# Designing a helical minibinder against ribonuclease VapC

The surface covered by the binder is a mostly helical face of ribonuclease VapC from Blastochloris. It mixes exposed hydrophobic side chains with arginines and acidic residues, and a proline-rich loop runs alongside. The binder has 85 residues and meets this face mainly with its second and third helices. All structures and binding effects described here are computed, and none has been measured.

Target sequence: MFVLDTNVVSELMRPAPEPRVFEWVDAISRNDLFIAVFTQCEILLGIAKMPHGARRDVLAARAGIMFSDRFHGRILAFDSLAAVHYVDIFTSRGKLGRPIALFDAGIAAIARANGMAMVTRNVKDFHGVGLDIIDPWSA

Starting binder sequence: MSEEEVEELRELLDRLFEAIDRLEEIIDDDEEDAREAADLAREKAESIRERLDAGELSGERIRDFARELRALIKLFRDFIEEREQ

Predicted complex (target, then binder):
Amino acid sequence: MFVLDTNVVSELMRPAPEPRVFEWVDAISRNDLFIAVFTQCEILLGIAKMPHGARRDVLAARAGIMFSDRFHGRILAFDSLAAVHYVDIFTSRGKLGRPIALFDAGIAAIARANGMAMVTRNVKDFHGVGLDIIDPWSA
Amino acid sequence: MSEEEVEELRELLDRLFEAIDRLEEIIDDDEEDAREAADLAREKAESIRERLDAGELSGERIRDFARELRALIKLFRDFIEEREQ
Repeated sequence: MFVLDTNVVSELMRPAPEPRVFEWVDAISRNDLFIAVFTQCEILLGIAKMPHGARRDVLAARAGIMFSDRFHGRILAFDSLAAVHYVDIFTSRGKLGRPIALFDAGIAAIARANGMAMVTRNVKDFHGVGLDIIDPWSA
Repeated sequence: MSEEEVEELRELLDRLFEAIDRLEEIIDDDEEDAREAADLAREKAESIRERLDAGELSGERIRDFARELRALIKLFRDFIEEREQ
């Protein structure tokens, strides 16, 4: 089971995604692909910041289908167990002088609380957080 | 994957291309936003067609794309309708 980081989801939303990323994701059963609620927040926020217009409406329609259909029932919440993992990840990285961004820590905490691997382009951003990390651009 | 699902996706692709072409016919050269929307949708549709023709889509992916194309067709019909009023 895999949690897709925001950069993977964003790549898949491009009209013509990088073939090796698309093929890696397409080879995995959709029942084994998840996203964290923070990825949903980041995608929706990115669209909300766009100027009003037809281009924004196209991206909003595509995101809506992705969240309601492709990831239906597989958008992971941030719950009390994830909160415990979040504190551990955030403070451990802070003690090492390698602070982790707020949303990245939240996504990693959700993945760790659910015992899932993380799929991301930015492997080094998640080094030492206690997750199996997969880079589909290099896989 | 069933031949029926493949043919449905091809029909949806044709319908989306037709809606995009229609919108491009009625917008002025200075409607950059609408032209960019058309470009995004066309590039997506072309990518889907290429993968479909190559036999590279699973049945699950065909059904997912069919839903996406239906949403885009409806959206482009709304764009056209707004401009014809």

In the starting model, binder helix 2 runs from the target's G53, A54 and R55, past loop residues P15 and A16, to F22. Helix 3 begins by the target's D26, R30 and R70, crosses R62 and I65, and ends against A54, D57 and V58. Each candidate is made from the baseline, the best design at that point, and compared with it. Substitutions always refer to the binder.

## E60P

E60P ranks far worse than the starting design. Binder E60, early in helix 3, rests against the target's R30, and with proline there the complex cannot be modelled with confidence. Proline removes both the negative charge and a backbone hydrogen-bond donor, so either the contact or the local helix shape may suffer. The baseline is unchanged.

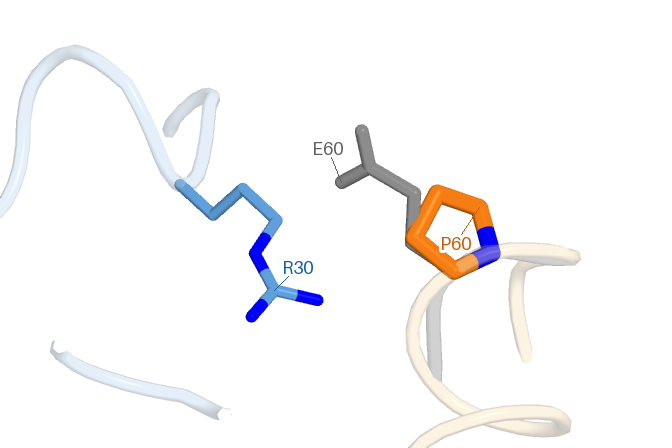
E60P laid onto the earlier design's pose near target R30, with the old side chain gray, the new one orange and target residues blue. Dashes in these pictures mark polar contacts in a single prediction; only those that persist from model to model count as bonds in the text.

## D64F

D64F is predicted to bind more tightly. The original aspartate on helix 3 forms salt bridges with the target's R30 and R70, whereas phenylalanine lies against the target's I65, M66 and R70. Exposed salt bridges compete with water and often contribute little, so covering this hydrophobic patch is plausibly the better trade. D64F enters the baseline.

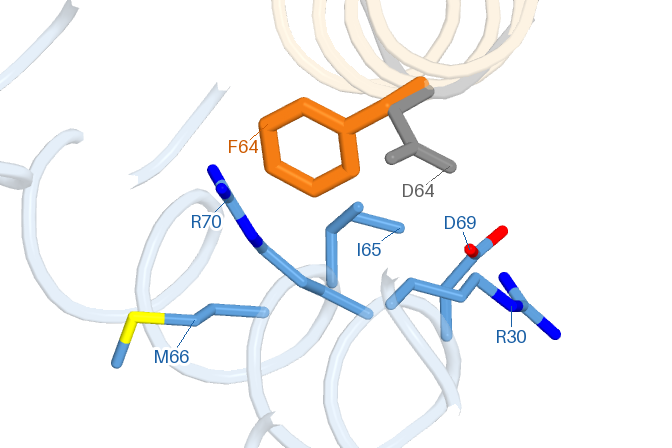
D64F beside target R30, I65, M66, D69 and R70.

## S47A/R61E/E68V/F76I

This candidate ranks far worse, and no reliable binding mode emerges. In the baseline, binder S47 hydrogen-bonds to the backbone of target P15, R61 pairs with target D26, E68 pairs with target R62, and F76 touches target V58. The substitutions remove the hydroxyl, put an acid beside D26, take away the partner of R62 and shrink the group next to V58. Any of these could contribute, and none is kept.

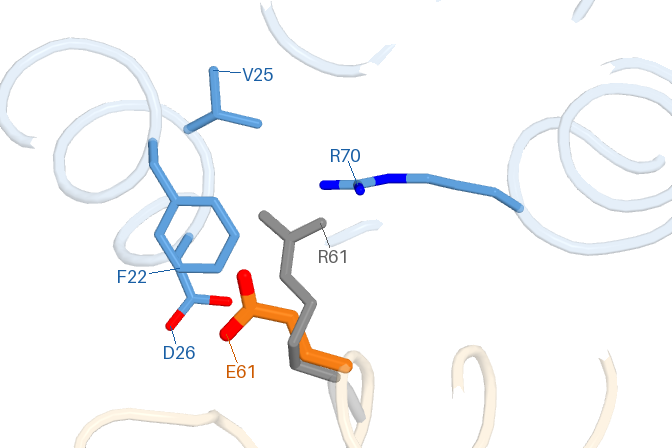
R61E laid onto the earlier design's pose, with target F22, V25, D26 and R70.

## D33G

With D33G, predicted binding is far weaker. Binder D33, early in helix 2, sits against the target's G53 and A54 and hydrogen-bonds to the A54 backbone. The glycine variant has no dependable docked structure. Glycine offers no side chain for that bond and also tends to loosen helices, either of which could explain the result. D33 stays.

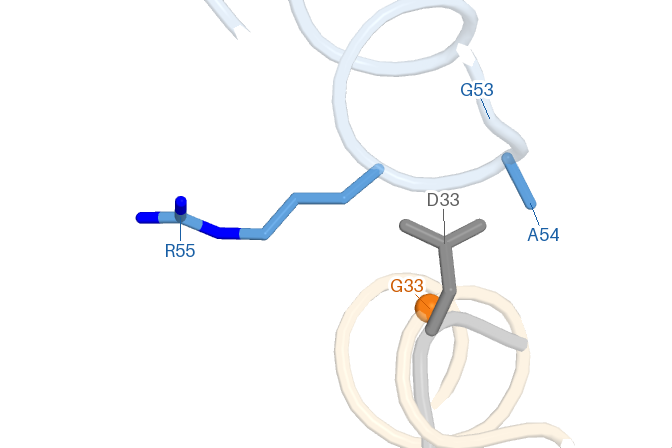
D33G next to target G53, A54 and R55.

## K44L

K44L ranks far below the baseline. The lysine on helix 2 touches the target's P15 and R62, placing its positive charge near that of the arginine. Leucine removes the repulsion, but the binder shifts, and L44 meets the target's R62 and I65.

The shift brings new contacts, including a salt bridge from binder E36 to target R55. However, binder D33 and A37 lose their packing against target A54 and R55, respectively, and binder S47 loses its hydrogen bond to target P15. Binder R51 also ends up near the like-charged target R30. The rearrangement seems to cost more than the local change gains, and this candidate is set aside.

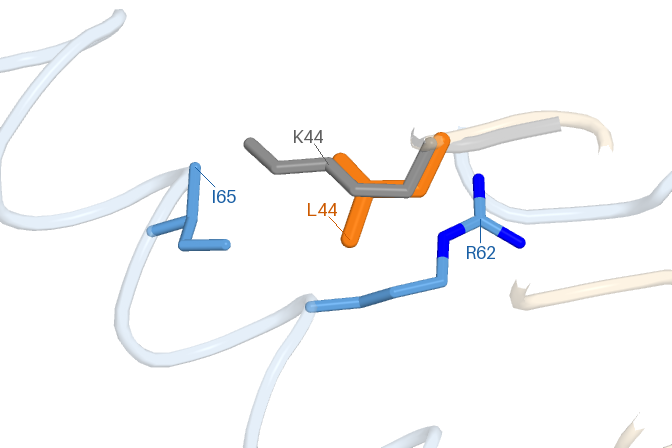
K44L near target R62 and I65, with the old binder laid onto the new pose.

## L75F

L75F also ranks far worse. Binder L75, late in helix 3, fits against the target's D57 and V58, and the phenylalanine variant cannot be placed reliably on the target. Both side chains are hydrophobic, which suggests a problem of shape: a larger, rigid ring may not fit where the helices meet. The baseline keeps leucine.

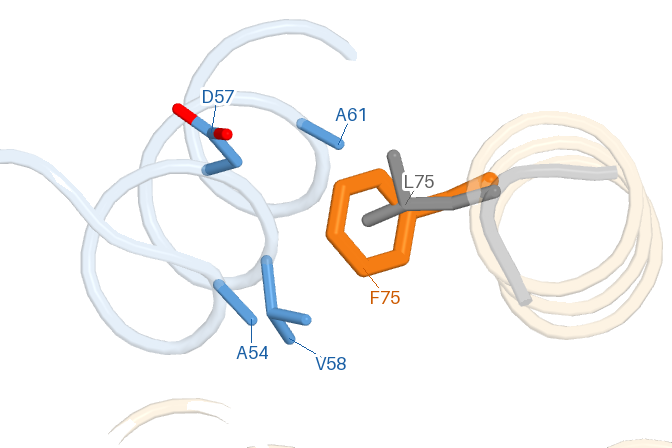
L75F beside target A54, D57, V58 and A61.

## A37V/E43R/R51Y/E56R

This combination is predicted to bind far more weakly, although several local changes look attractive. On helix 2, V37 adds target V58 to the contacts that alanine makes with target A54 and R55. Y51 stays on target F22 and hydrogen-bonds to target E23. In the following loop, R56 turns a repulsion with E23 into a salt bridge, and binder E36 also gains one with target R55.

Against this, binder R43 only grazes target P15, where glutamate sits snugly. Binder S47 loses its hydrogen bond to P15, and binder A71 and F76 come away from target I65 and V58. The helices may be seated less well overall, but no single substitution can be blamed. The set is dropped.

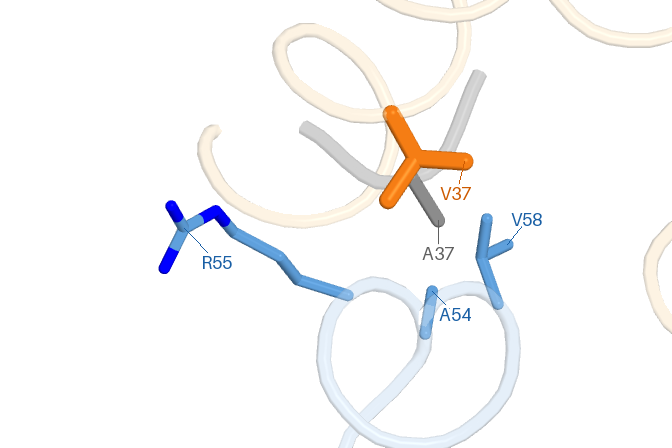
A37V with target A54, R55 and V58.

## E25A/R51Y/R67K

E25A/R51Y/R67K ranks better. Binder position 25, on helix 1, has no persistent contact with the target in either form. Y51 lies against target F22, as arginine does, but offers an aromatic partner for that ring. On helix 3, K67 preserves the salt bridge to target D69 without the arginine's close approach to the positive target R30. Aromatic packing and reduced repulsion are both plausible contributors, though they cannot be separated. All three substitutions carry forward.

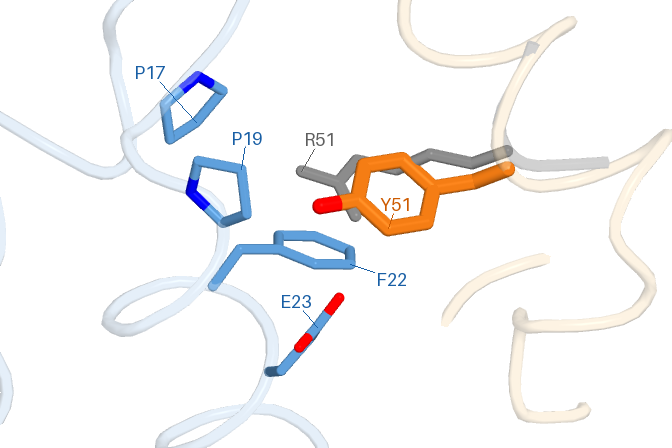
R51Y near target P17, P19, F22 and E23.

## R61S

For R61S, the prediction is tighter binding. The arginine on helix 3 touches the target's F22 and forms a salt bridge with D26, but it also lies close to the target's R70. Serine still engages D26, now through a hydrogen bond, and brings no positive charge. Binder E60 gains contact with target S29, while binder A37 and F79 lose contact with target R55 and V58. A small neutral hydrogen-bond donor appears to suit this mixed-charge spot, and R61S joins the baseline.

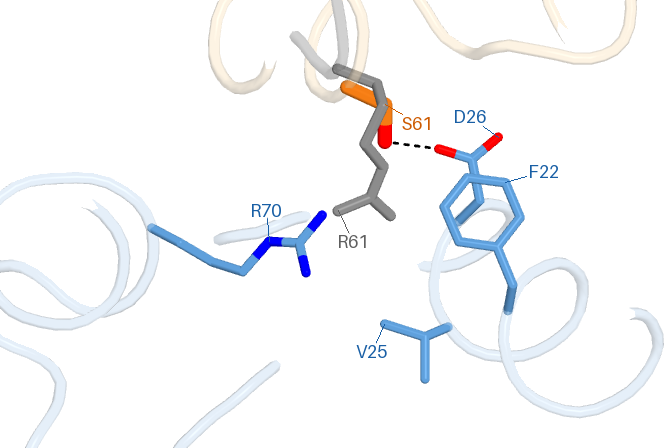
R61S among target F22, V25, D26 and R70.

## A37F/E56F/F65L

A37F/E56F/F65L ranks far worse and gives no trustworthy model of the complex. In the baseline, binder A37 sits against target A54, loop residue E56 lies near the like-charged target E23, and F65 on helix 3 contacts target F22. A large ring at 37 may hold helix 2 away from the target, and leucine at 65 gives up an aromatic pairing. These explanations remain tentative, and the baseline stands.

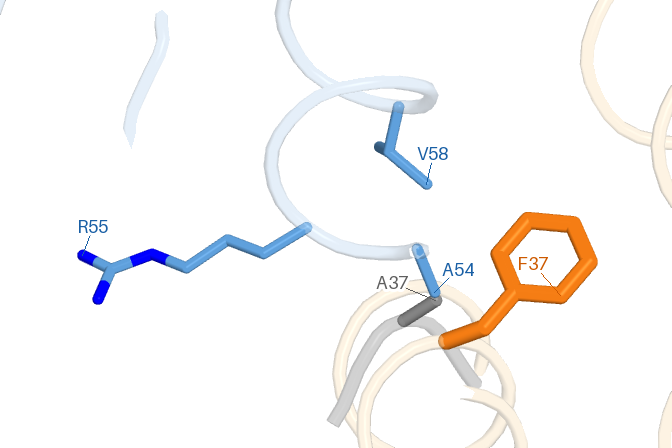
A37F beside target A54, R55 and V58.

## E36D/E56D/F64M/E68V

Predicted binding is far weaker for this candidate too, and its position on the target is unresolved. E36D shortens a helix 2 side chain that reaches target R55, while E56D leaves a negative charge near target E23. F64M replaces the ring on the target's I65, M66 and R70 with a flexible chain. E68V removes the salt bridge to target R62. Both candidates containing E68V rank far worse, which casts suspicion on it, but neither isolates it. Nothing carries forward.

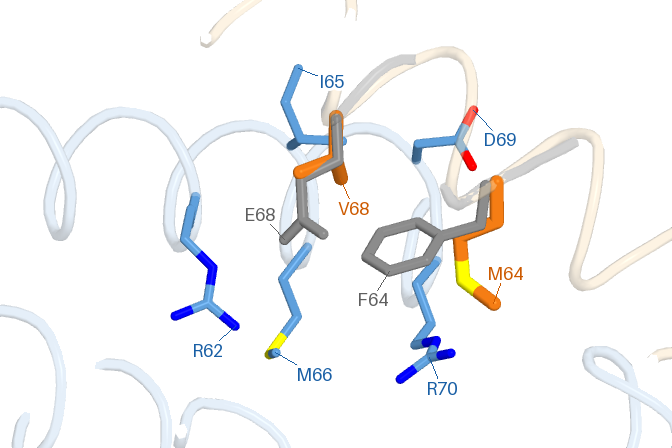
F64M and E68V laid onto the earlier design's pose, with target R62, I65, M66, D69 and R70.

## F64M

F64M alone ranks about the same as the baseline. Methionine keeps the contact with target R70 but loses those with I65 and M66, and binder E60 leaves target S29. The ring's packing therefore seems dispensable here, and F64M by itself does not account for the previous result. Part of the earlier gain from D64F may come from removing aspartate. The baseline retains F64.

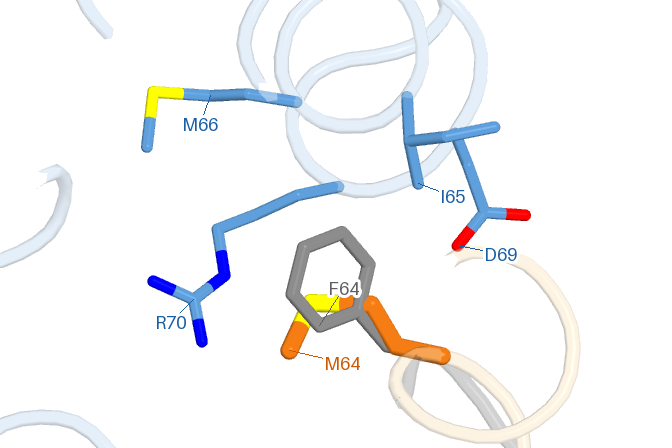
F64M next to target I65, M66, D69 and R70.

## Y51H/K67A/L75E/F76M

This set ranks far worse, with no credible docked arrangement. Y51H shrinks the ring against the target's F22 and E23, and K67A removes the salt bridge to target D69. L75E places an acid beside the target's acidic D57 and hydrophobic V58, while F76M alters the neighboring contact with V58. L75E is the clearest chemical mismatch, though its share of the loss is unknown. The baseline holds.

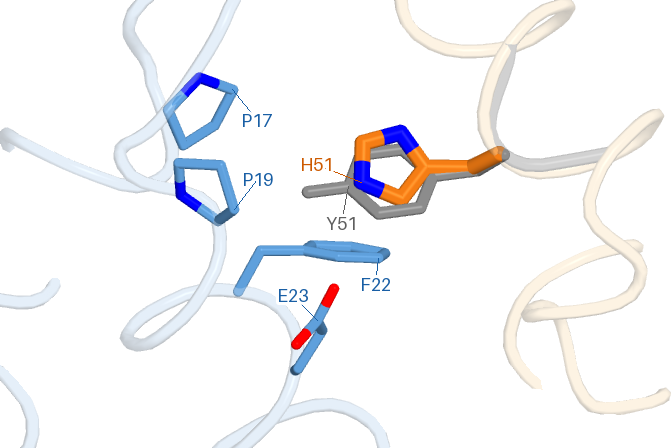
Y51H laid onto the earlier design's pose near target P17, P19, F22 and E23.

## K44D/Y51N/E56Y/L75N

K44D/Y51N/E56Y/L75N is predicted to bind far more weakly, and again the docking is uncertain. K44D and E56Y remove like charges near the target's R62 and E23, which might seem helpful. However, Y51N takes the ring away from target F22, and L75N puts a polar amide against target V58. Lost hydrophobic packing could outweigh any electrostatic benefit. None of these substitutions is adopted.

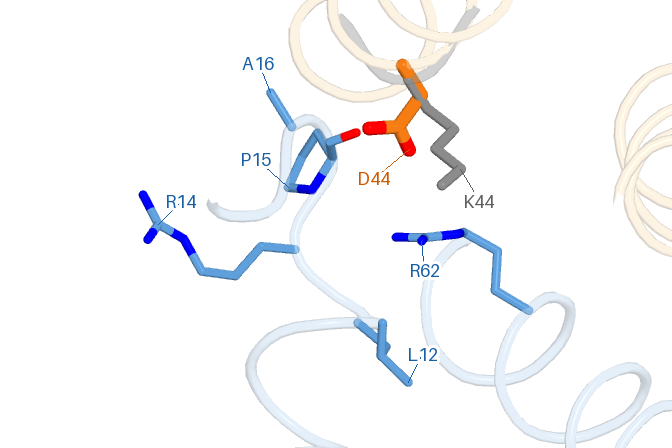
K44D laid onto the earlier design's pose, with target L12, R14, P15, A16 and R62.

## L40D/K44L/E60D/K67A

L40D/K44L/E60D/K67A ranks better. On helix 2, D40 still touches target P15 but gives up leucine's contact with target R55. L44 keeps the lysine's contacts with target P15 and R62 without repelling the arginine. On helix 3, D60 loses target S29 but retains the contact with target R30 and the hydrogen bond to its backbone. A67 gives up the salt bridge to target D69 and only brushes that residue and I65.

Elsewhere, binder A37 and F79 regain target R55 and V58, and binder Y51 hydrogen-bonds to target E23. The binder also becomes more negative, which may suit this arginine-rich face.

K44L ranks far worse as a lone substitution in an earlier baseline, where it shifts the binder and loses P15. Here it stays on P15, so its effect appears to depend on the surrounding sequence. No substitution earns the credit alone, and all four enter the baseline.

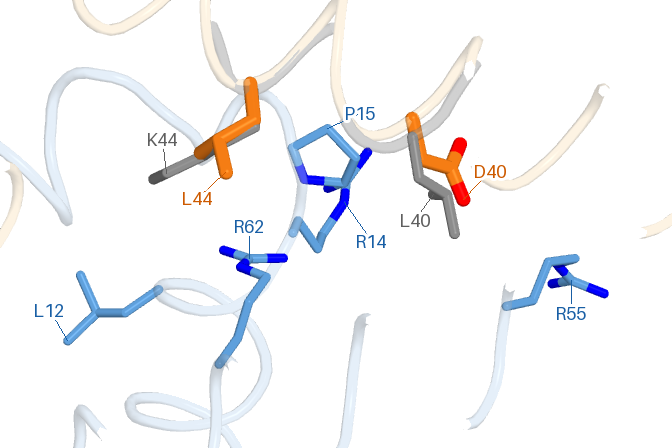
K44L and L40D beside target L12, R14, P15, R55 and R62.

## F79L

F79L leaves predicted binding essentially unchanged. Near the end of helix 3, phenylalanine spans the target's A54, D57 and V58, whereas leucine reaches only A54. Binder L72 picks up a contact with V58, which may compensate. The baseline keeps F79.

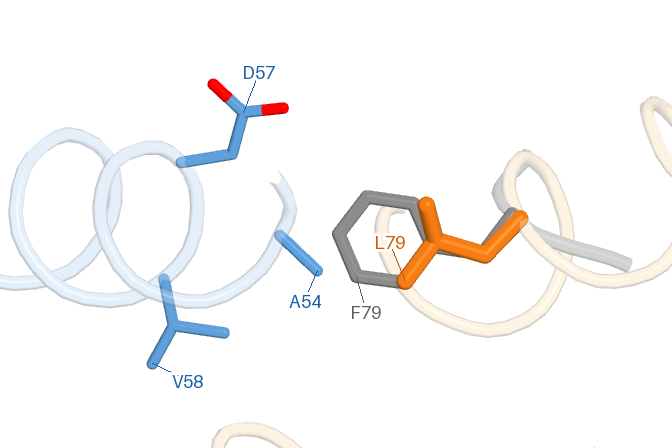
F79L with target A54, D57 and V58.

## L23F/Y51R/F64S

This candidate ranks roughly level with the baseline. Binder position 23, on helix 1, makes no lasting target contact before or after. R51 stays against target F22 but loses tyrosine's contacts with target E23. S64 makes only glancing contact around the target's I65 and R70, while binder E68 gains contact with I65. The contacts do not fully explain why losing both rings costs so little, but neither seems essential in this setting. The baseline is retained.

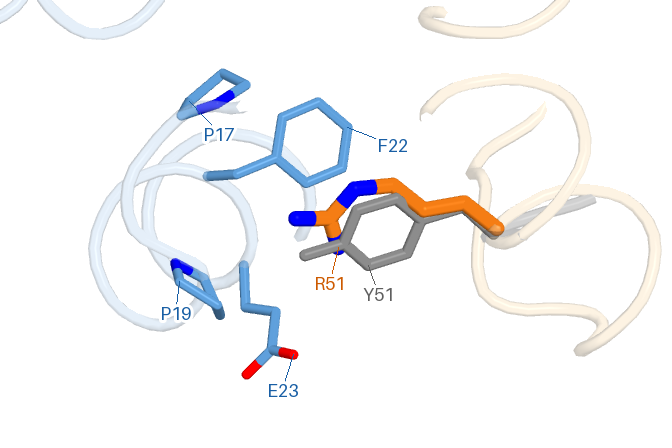
Y51R near target P17, P19, F22 and E23.

## The resulting design

The best design is the L40D/K44L/E60D/K67A candidate. Relative to the starting sequence, it carries E25A/L40D/K44L/R51Y/E60D/R61S/D64F/R67A. It ranks far better than the starting design, and its interface is modelled with confidence.

Final binder sequence: MSEEEVEELRELLDRLFEAIDRLEAIIDDDEEDAREAADDARELAESIREYLDAGELSGDSIRFFAAELRALIKLFRDFIEEREQ

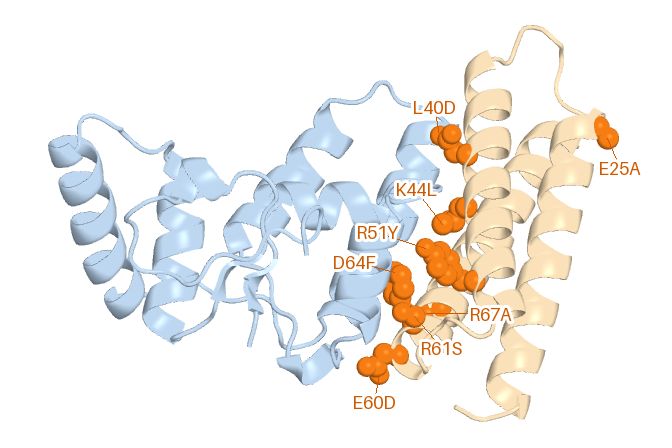
The whole final complex, with the target pale blue, the binder pale orange and side chains that differ from the start as orange spheres.

## What this target wants from a binder

The predictions favor a binder seated at both ends of this face. At one end, binder D33 hydrogen-bonds to the backbone of target A54, with a small A37 nearby, and hydrophobic L75, F76 and F79 cover target V58. Leucine is the only residue supported at 75, while 79 accepts phenylalanine or leucine. At the other end, binder F65, L57 and Y51 gather around target F22, and the small hydroxyl side chains of binder S58 and S61 engage target D26.

Between them, binder D40, E43, L44 and S47 follow the target's P15–A16 loop. Acids at binder 36, 60 and 68 meet the target's R55, R30 and R62, although their individual contributions are not established. Position 64 favors phenylalanine over aspartate, with methionine comparable and serine tolerated in combination. Position 51 accepts tyrosine or arginine.

The predictions argue against glycine at 33, proline at 60 and phenylalanine at 75. Less firmly, they discourage larger residues at 37, polar residues at 75 and loss of the acid at 68. Reducing positive charge near the target's arginines is generally favored, even at the cost of a salt bridge, provided both helices stay in place.